# Antibody Variants Against a Bacterial Rieske Domain-Containing Protein

Target, Rieske domain-containing protein from Bacteria: MTENNEIIRIQIPDDLLTYGIACITFEEQDIVILSHDNEYRAIERWCPHEDGDLGEGLMFGKHIKCPIHGYIFELDKGQCLNQLNMRAQIYEVEIDSQELILRKIA

Starting antibody Fv, heavy then light chain, each numbered sequentially: VH: DVQLQESGPGLVKPSQSLSLTCSVTGYSITDRPSLNWIRQFPGNKLEWMGYITSKDVTQYNPSLKNRVSITRDTSKNQFFLKLNSVTAEDTARYYCTRTIGLFEYWGQGTLVTVSA VL: DIVMTQSQKFMSTSVGDRVSITCKASQNVDSILAWYQQKPGQSPKLLIYSATYRQTGVPDRFTGSGSGTDFTLTINNMKSEDLADYFCQQDFGFPDTFGAGTKLELK

Here is the predicted structure of the unmutated complex.
Amino acid sequence: MTENNEIIRIQIPDDLLTYGIACITFEEQDIVILSHDNEYRAIERWCPHEDGDLGEGLMFGKHIKCPIHGYIFELDKGQCLNQLNMRAQIYEVEIDSQELILRKIA
Amino acid sequence: DVQLQESGPGLVKPSQSLSLTCSVTGYSITDRPSLNWIRQFPGNKLEWMGYITSKDVTQYNPSLKNRVSITRDTSKNQFFLKLNSVTAEDTARYYCTRTIGLFEYWGQGTLVTVSA
Amino acid sequence: DIVMTQSQKFMSTSVGDRVSITCKASQNVDSILAWYQQKPGQSPKLLIYSATYRQTGVPDRFTGSGSGTDFTLTINNMKSEDLADYFCQQDFGFPDTFGAGTKLELK
């Protein structure tokens, strides 16, 4: 089974509308969803380095900073800016009616 | 709406410990936002002191040389700063802050003077 | 620590002026740079994040520019309510560090 075929459909979380960030869990996947500039982005919740909670991370437009060791991930491809051999799982986010559709990016 | 208020003694003697409370309203501290302490010295210089996460994970500014601890009490919706072995150089206005997504919230700050 | 230098501690200005406040980082901070405004008796208020993005509620006359090590906060059409201290802050390195501030004063 390839992860590229998995589709996650959720209702838009209230915190996402109110604060521009929300955490969800779907089938053992913990995901942070972010809203910036009328676009949605999503990243795995647990930082690849020592499982820092990116849901408590500092958001900088198209970046998020892990609270543990300060690794900064850009939200389009998941590249870490200050540890170039580290990447976080990103999800594509689409709006369908009043729901969000998430797909893992390989 | 989210509000933060610092409280604690305004005067502390050198070599003692400084203890402050941040009372939070409008959003539970058991949720995932960062909870920070920042201080502002005479002359306006700002220094980030540290934070605590919703999982009690802490990070501290190395400049404080392990004199600092940050804790929380979720039943009171409060978090705390303790700074040990203070000197006159720790005289500052102390702020608690909280970040929720792109939103950043600050208390009014409380002045702490360290003087004999 | 990454040192943030605001070379001008004071700037004299007039209502209606265009004002530019500079901040220089001792090392590359990419675009992970914020600007804060602090009025007398108040806590700092976030104006600009990620070097160029205005926080919600910040007027269009405030703009941020720069990347890497050299950053500028520009106030177009300066208003009396803009008289304040302005601080830059980097969050790229650890620990987070602030500039010493620039105070805008009337001529």
């Amino acid at each position: 089974m390839t992860e590229n075929n998995e589709i996650i459909r959720i209702q838009i979380p209230d915190d996402l509308l109110t604060y521009g960030i929300a955490c969800i869990t779907f089938e053992e996947q913990d995901i942070v969803i972010l809203s910036h500039d009328n676009e949605y982005r999503a990243i795995e919740r647990w930082c690849p380095h020592e499982d820092g909670d990116l849901g408590e991370g500092l958001m900088f437009g198209k970046h998020i900073k892990c609270p543990i060791h300060g690794y900064i991930f850009e939200l389009d491809k998941g590249q870490c800016l200050n540890q170039l051999n580290m990447r976080a799982q990103i999800y594509e986010v689409e709006i369908d009616s009043q729901e969000l559709i998430l797909r893992k990016i390989a | 709406d989210v509000q933060l208020q610092e409280s604690g003694p305004g005067l502390v003697k050198p070599s003692q410990s400084l203890s402050l409370t941040c009372s939070v309203t409008g959003y539970s501290i058991t949720d995932r936002p960062s909870l920070n302490w920042i201080r502002q010295f005479p002359g306006n210089k700002l220094e980030w002191m540290g934070y605590i996460t919703s999982k009690d994970v802490t990070q501290y500014n190395p400049s404080l040389k392990n004199r600092v601890s940050i804790t929380r009490d979720t039943s009171k919706n409060q978090f705390f700063l303790k700074l040990n072995s203070v000197t006159a150089e720790d005289t500052a206005r102390y702020y608690c802050t909280r970040t929720i997504g792109l939103f950043e919230y600050w208390g009014q700050g409380t002045l702490v003077t360290v003087s004999a | 620590d990454i040192v943030m230098t605001q070379s001008q501690k004071f700037m004299s200005t007039s209502v209606g002026d265009r004002v530019s406040i500079t901040c220089k980082a001792s090392q590359n901070v990419d675009s992970i740079l914020a600007w804060y405004q602090q009025k007398p008796g108040q806590s700092p208020k976030l104006l600009i994040y990620s070097a160029t993005y205005r926080q919600t509620g910040v007027p269009d006359r405030f703009t941020g520019s720069g990347s890497g090590t050299d950053f500028t906060l520009t106030i177009n059409n300066m208003k009396s309510e803009d008289l304040a201290d302005y601080f830059c802050q980097q969050d790229f390195g650890f620990p987070d560090t602030f500039g010493a501030g620039t105070k805008l004063e009337l001529k």

All structures and binding outcomes on this page are computed by models; none has been measured.

## 1. Heavy Y51E

This variant replaces heavy Tyr51, in CDR-H2, with glutamate. It underperforms the starting design in silico, so the start remains the best design so far. Tyr51 packs against target Pro67 and its side chain hydrogen-bonds to that residue's backbone. Glu51 keeps only slight contact with Pro67. Heavy Ser34 and Arg98 gain polar contacts with target Glu56, but these don't make up the difference. A likely reason is that a charged, non-aromatic side chain is a poor substitute for tyrosine beside a proline.

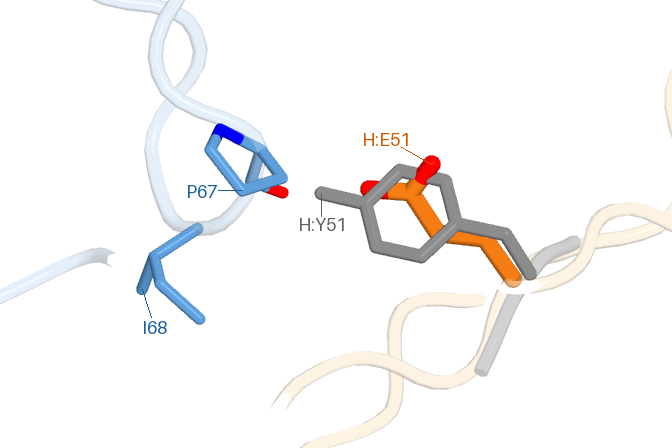
Heavy Y51E, with the old side chain in gray, the new one in orange and target residues Pro67 and Ile68 in blue. Dashes in these pictures mark polar contacts in a single prediction; the text counts only contacts that most of the models share.

## 2. Heavy S54G + T99V + I100E

One mutation here is in CDR-H2 (S54G) and two are in CDR-H3 (T99V and I100E). Together they are predicted to be very harmful, and none is kept. In the best design so far, heavy Ser54 hydrogen-bonds to target Glu56 through both backbone and side chain, Thr99 packs on Leu58, and Ile100 packs on Tyr19. The model gives no trustworthy placement for the variant, so its new contacts can't be read. Putting a charge where Ile100 made a nonpolar contact is a plausible problem, but the three effects can't be separated.

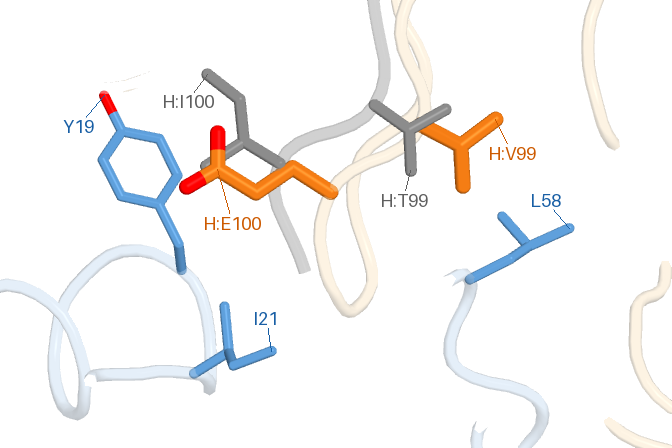
Heavy I100E and T99V, with the variant laid onto the earlier design's pose, near target residues Tyr19, Ile21 and Leu58.

## 3. Heavy Y27G + Y105V + light Y53S

Three tyrosines are replaced: heavy Tyr27 in CDR-H1, heavy Tyr105 in CDR-H3 and light Tyr53 in CDR-L2. The set is predicted to be harmless, ranking level with the best design so far, which stays unchanged. Tyr27 hydrogen-bonds to target Asp15 and packs on Tyr19; Gly27 has no lasting contact. Tyr105 made only slight contact with Tyr19, and Val105 makes none that lasts. Light Tyr53 packs on His36, while Ser53 only grazes it. These losses carry little net predicted cost, though opposing effects within the set could be hidden.

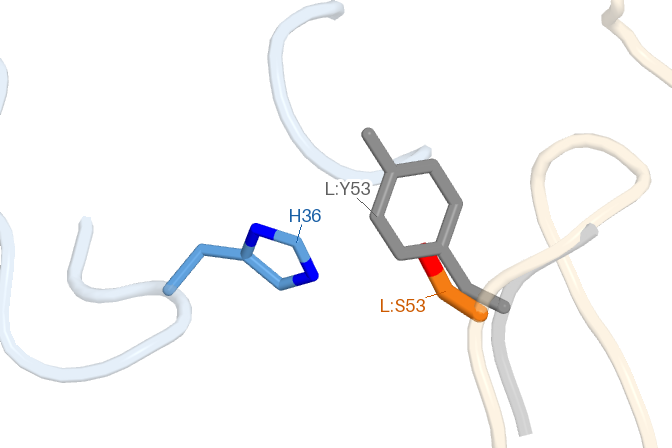
Light Y53S beside target residue His36.

## 4. Heavy R32L

Heavy Arg32, in CDR-H1, becomes leucine. The variant performs about the same in silico, and the best design so far still carries Arg32. The arginine forms a salt bridge with target Asp15 and packs on Cys23, Gly55 and Glu56. Leu32 gives up the charge pairing and packs on Ile21, Cys23 and Gly55 instead. Nonpolar contact may offset the lost salt bridge, which would explain a result with no clear gain or loss.

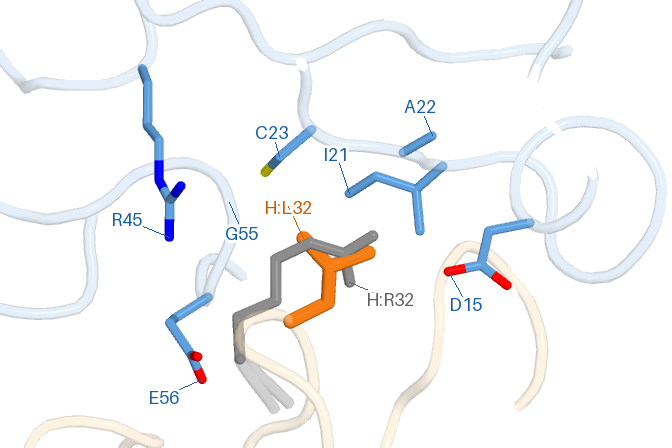
Heavy R32L among target residues Asp15, Ile21, Ala22, Cys23, Arg45, Gly55 and Glu56.

## 5. Heavy K55G

This mutation removes the side chain of heavy Lys55, in CDR-H2. It outperforms the start in silico and becomes the best design so far, so Gly55 is carried forward. Lys55 sits close to target Arg45, and both are positively charged. Gly55 has no lasting target contact of its own, so relief from that repulsion is the likeliest benefit. Heavy Ser34 and Arg98 also gain polar contacts with Glu56, but the same gains appeared with Y51E, which ranked worse. They are therefore unlikely to be the whole explanation.

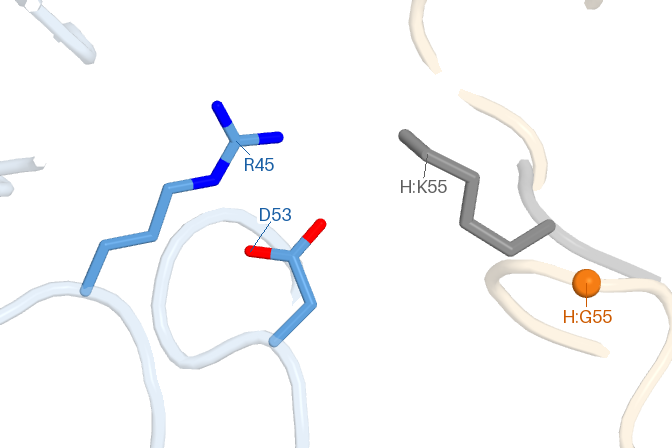
Heavy K55G near target residues Arg45 and Asp53.

## 6. Light D91Y

Light Asp91, in CDR-L3, is changed to tyrosine. The mutation is predicted to be harmful, and Asp91 stays in the best design so far. Asp91 packs on target Phe60, and it bonds to Lys65 twice: a hydrogen bond from its backbone and a salt bridge from its side chain. Tyr91 keeps the packing and the backbone bond but loses the salt bridge. On the heavy chain, Arg32 loses its salt bridge with Asp15 and Ser34 its hydrogen bond to Glu56, while Asp31 gains contact with Tyr19. The contacts don't show which change matters most.

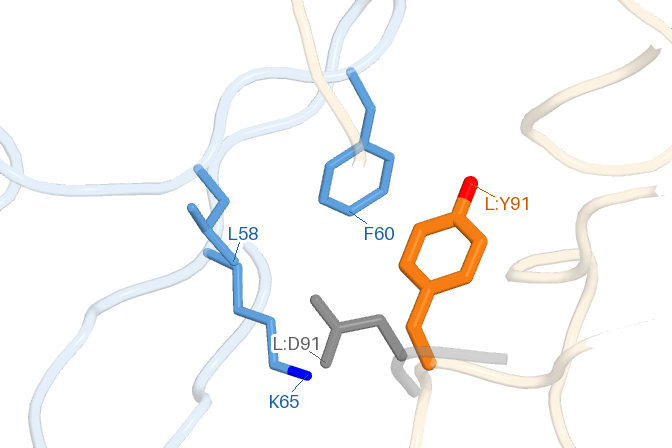
Light D91Y near target residues Leu58, Phe60 and Lys65.

## 7. Heavy Y51W + I100V + light D91V

Here heavy Tyr51 becomes tryptophan, heavy Ile100 becomes valine and light Asp91 becomes valine. The combination underperforms in silico, and none of it is kept. Trp51 still packs on target Pro67 but lacks tyrosine's hydrogen bond to the backbone there. Val100 packs on Ile21 rather than Tyr19. Val91 retains the Phe60 contact and the backbone hydrogen bond to Lys65, without the salt bridge. Lost polar contacts may contribute, but the result can't be assigned to any one mutation.

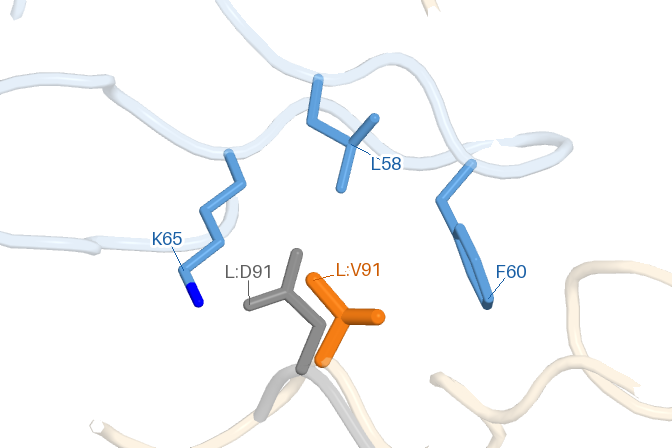
Light D91V near target residues Leu58, Phe60 and Lys65.

## 8. Heavy D31P + L102F + light Y53L

This variant changes heavy Asp31 in CDR-H1, heavy Leu102 in CDR-H3 and light Tyr53 in CDR-L2. It is predicted to be harmful, leaving the best design so far in place. The whole binder shifts in the model. Phe102 packs on target Phe60, whereas Leu102 packs on His36 and Met59. Leu53 has only slight contact with His36 and Gly61, and Pro31 has none that lasts. Heavy Arg32 also loses its salt bridge with Asp15. With the pose moving and three mutations present, the cause remains open.

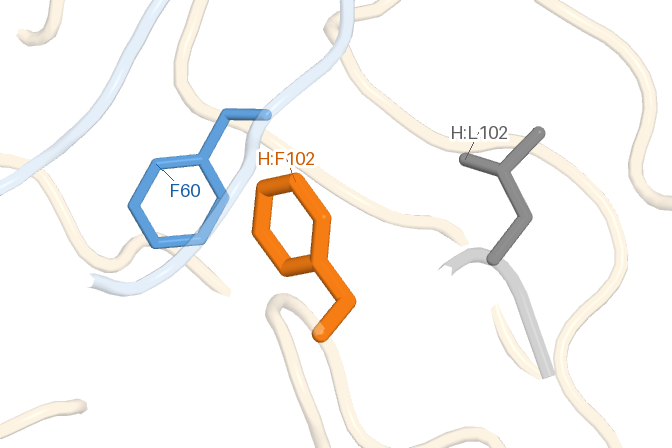
Heavy L102F near target residue Phe60, with the old binder laid onto the new pose.

## 9. Heavy L102N

Heavy Leu102, in CDR-H3, is replaced by asparagine alone. The mutation is predicted to be harmless, but it brings no improvement, so Leu102 is retained. Leucine packs on target His36 and Met59. Asn102 instead makes a backbone-to-backbone hydrogen bond with Tyr19, and its side chain hydrogen-bonds to the backbone of Ser35. This polar side chain finds polar partners, which may balance the nonpolar contact it gives up.

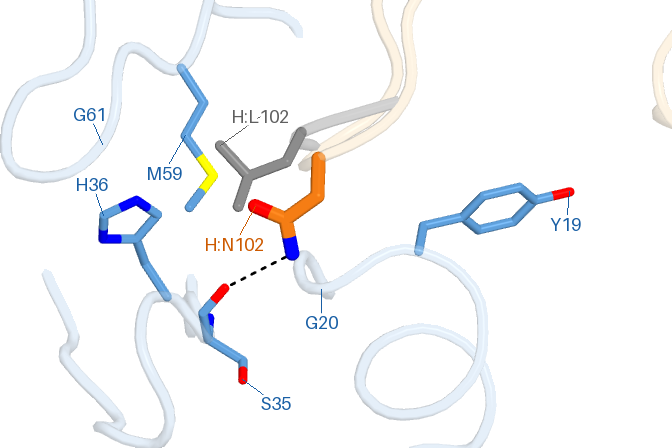
Heavy L102N among target residues Tyr19, Gly20, Ser35, His36, Met59 and Gly61.

## 10. Heavy R32Y + G101T + L102N

One CDR-H1 mutation joins two neighbors in CDR-H3. The variant ranks level with the best design so far in the predictions, and its mutations aren't carried forward. Tyr32 replaces arginine's salt bridge to target Asp15 with packing on Asp15, Ile21 and Gly55. Thr101 packs on Met59, where Gly101 made only slight contact. Asn102 now packs on Phe60 rather than making the polar contacts seen when it was tested alone. Gains and losses appear to balance, but that doesn't show that each mutation is neutral.

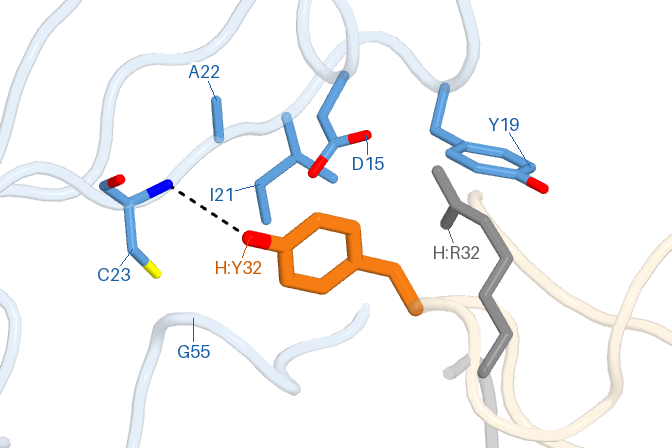
Heavy R32Y near target residues Asp15, Tyr19, Ile21, Ala22, Cys23 and Gly55, with the old binder laid onto the new pose.

## 11. Heavy R32Y + I100V + L102N

R32Y and L102N appear again, this time with I100V in CDR-H3. The set underperforms in silico, and the best design so far keeps Arg32, Ile100 and Leu102. Tyr32 hydrogen-bonds to target Asp15 and packs on Tyr19. Val100 still packs on Tyr19, as isoleucine does, and the side chain of Asn102 hydrogen-bonds to the backbone of Ser35. Valine's smaller nonpolar surface is a possible cost, but the listed contacts don't settle the matter.

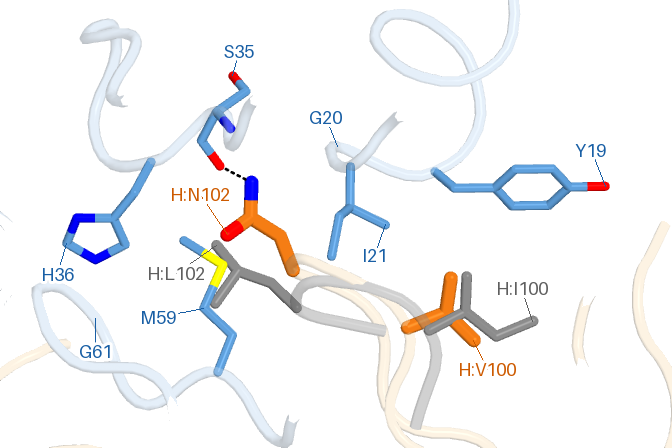
Heavy L102N and I100V among target residues Tyr19, Gly20, Ile21, Ser35, His36, Met59 and Gly61.

## 12. Heavy S54R + light D30N + D96E

The mutations fall in CDR-H2, CDR-L1 and CDR-L3. As a set they are predicted to be harmless, with no advantage over the best design so far, which doesn't change. Heavy Arg54 forms a salt bridge with target Asp53 and packs on Trp46 and Asp53, but it also brings positive charge near Arg45. Light Asn30 only grazes Leu81, much as Asp30 did. Light Glu96 loses the salt bridge that Asp96 makes with Lys65. Favorable and unfavorable charge effects may cancel, though the set can't prove it.

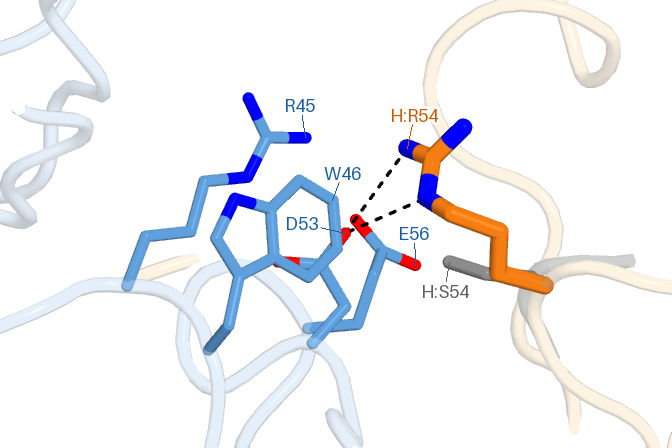
Heavy S54R among target residues Arg45, Trp46, Asp53 and Glu56.

## 13. Heavy S34V + light D91Q + G93S

This variant combines a CDR-H1 mutation with two in CDR-L3. It outperforms its predecessor in silico and becomes the best design so far, so Val34, Gln91 and Ser93 join Gly55. Heavy Ser34 hydrogen-bonds to target Glu56; Val34 instead packs on Leu58, a nonpolar match that may help. Light Gln91 keeps the Phe60 contact and the backbone hydrogen bond to Lys65 but loses Asp91's salt bridge, so that salt bridge is not indispensable. Ser93, like Gly93, makes only slight contact with Lys65. The gain belongs to the set, not to any proven single source.

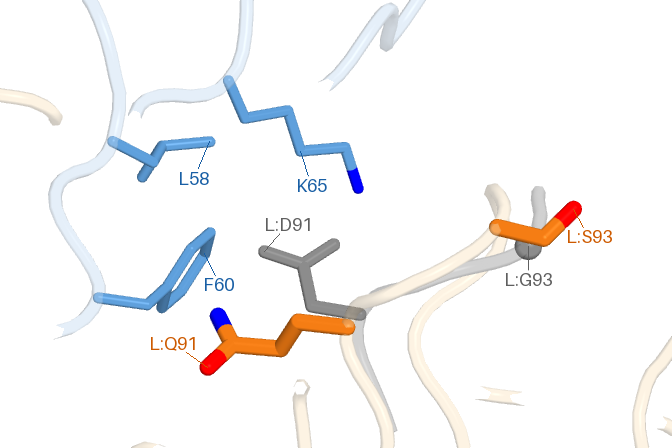
Light D91Q and G93S near target residues Leu58, Phe60 and Lys65.

## 14. Heavy S54R

S54R is now tested alone, on the updated design. It is predicted to be harmful, so Ser54 remains. Serine hydrogen-bonds to target Glu56. Arg54 forms salt bridges with Asp53 and Glu56, yet it also sits near the like-charged Arg45. Meanwhile, heavy Val34 and Tyr51 lose their packing on Leu58. Repulsion from Arg45 is a reasonable partial explanation, and the result shows that added salt bridges don't guarantee better predicted binding.

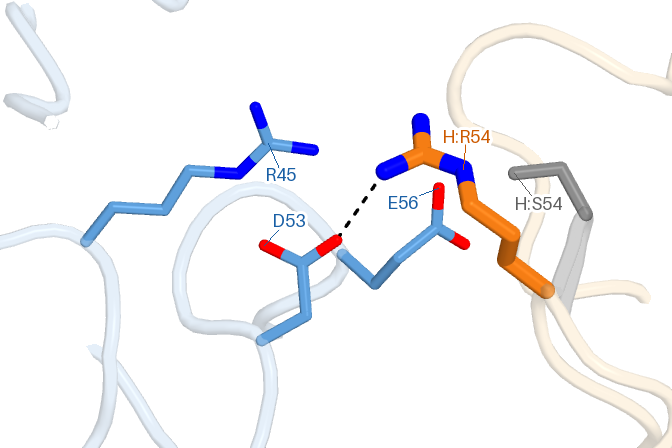
Heavy S54R near target residues Arg45, Asp53 and Glu56.

## 15. Heavy F103L

Heavy Phe103, in CDR-H3, becomes leucine. The predictions place this variant level with the best design so far, which keeps phenylalanine. Both side chains pack on target Tyr19. The shared nonpolar character probably matters more here than an aromatic ring.

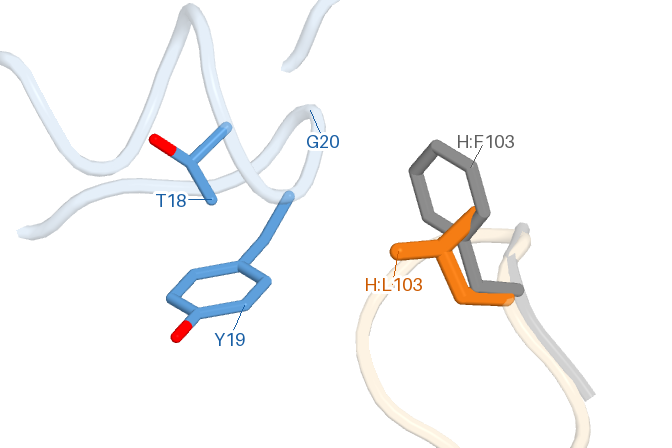
Heavy F103L near target residues Thr18, Tyr19 and Gly20.

## 16. Heavy Y51N + T53H + L102S

Two CDR-H2 mutations are combined with one in CDR-H3. The variant strongly underperforms in silico, and all three are dropped. Heavy Tyr51 packs on target Leu58 and Pro67 and hydrogen-bonds to the Pro67 backbone; Asn51 keeps no lasting contact. His53 packs on Pro67 but loses Thr53's hydrogen bond to Glu56. Ser102 only grazes Tyr19 and Met59, whereas Leu102 packs on His36 and Met59. The broad loss of contact fits the large predicted penalty, without dividing it among the mutations.

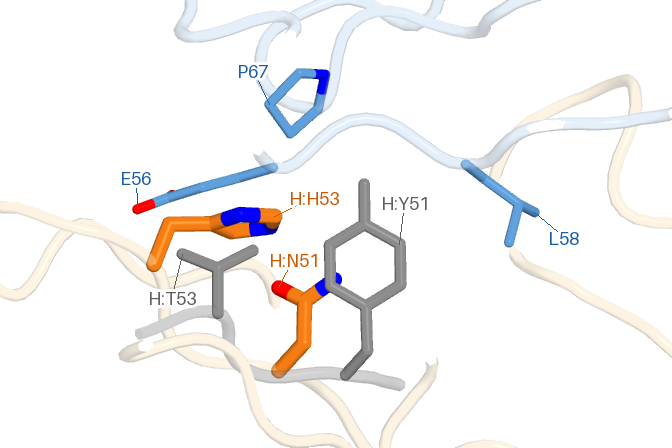
Heavy T53H and Y51N near target residues Glu56, Leu58 and Pro67.

## 17. Heavy G101I + light Y49K + F94I

This set alters CDR-H3, the light-chain framework and CDR-L3. It is predicted to be very harmful, and none of its mutations is retained. Heavy Ile101 gains packing on target Ile21, Leu34 and Met59, but neighboring Leu102 loses its contacts with His36 and Met59. Light Tyr49 hydrogen-bonds to His36 and packs on His36 and Gly61; Lys49 packs on Phe60 and hydrogen-bonds to the Met59 backbone instead. Light Ile94 nearly loses the Lys65 contact and no longer packs on Gly70. Crowding by Ile101 is possible, but the mutations aren't separated.

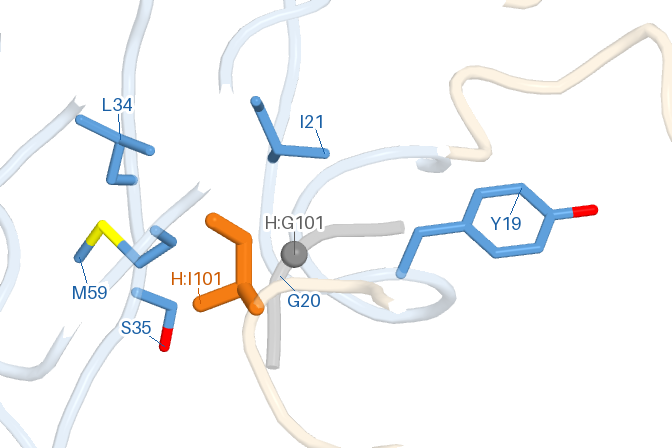
Heavy G101I among target residues Tyr19, Gly20, Ile21, Leu34, Ser35 and Met59.

## The final design and its lessons

The overall best is the design from variant 13. It carries heavy S34V + K55G and light D91Q + G93S, and is predicted to be far better than the start.

Final antibody Fv, heavy then light chain: VH: DVQLQESGPGLVKPSQSLSLTCSVTGYSITDRPVLNWIRQFPGNKLEWMGYITSGDVTQYNPSLKNRVSITRDTSKNQFFLKLNSVTAEDTARYYCTRTIGLFEYWGQGTLVTVSA VL: DIVMTQSQKFMSTSVGDRVSITCKASQNVDSILAWYQQKPGQSPKLLIYSATYRQTGVPDRFTGSGSGTDFTLTINNMKSEDLADYFCQQQFSFPDTFGAGTKLELK

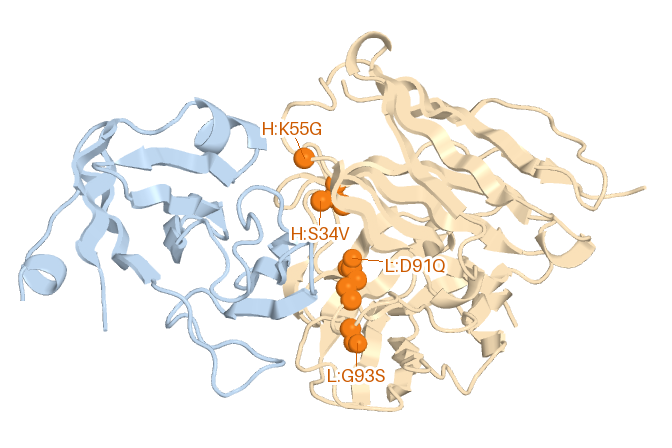
The whole final complex, with the target in pale blue, the binder in pale orange and the side chains that differ from the start as orange spheres.

The predictions favor a mostly nonpolar and aromatic interface with a few well-placed polar contacts. In CDR-H2, keep heavy Tyr51: it packs on target Leu58 and Pro67 and hydrogen-bonds to the Pro67 backbone. Glutamate alone ranks worse there, as do sets containing tryptophan or asparagine. Keep the small, polar Ser54 and Thr53 facing Glu56, although T53H was tested only in a set. Near Arg45, avoid extra positive charge: removing Lys55 helps, while S54R alone hurts.

In CDR-H3, a nonpolar side chain suits position 103, where phenylalanine and leucine perform alike beside Tyr19. Isoleucine is the safest choice at 100, since every set that changes it ranks worse. Position 102 tolerates asparagine, but its other replacements appear only in losing sets. In CDR-H1, Val34 offers nonpolar contact with Leu58, and position 32 doesn't depend on arginine's salt bridge.

On the light chain, Tyr49 is worth keeping for His36, though its replacement was never isolated. At position 91, glutamine belongs to a winning set, whereas tyrosine alone and valine in a set rank worse; all three lose the salt bridge to Lys65, so charge pairing alone can't explain the pattern. The broader lesson is to protect contacts that already fit, remove like-charge clashes, and not assume that a new contact will repay the loss of an old one.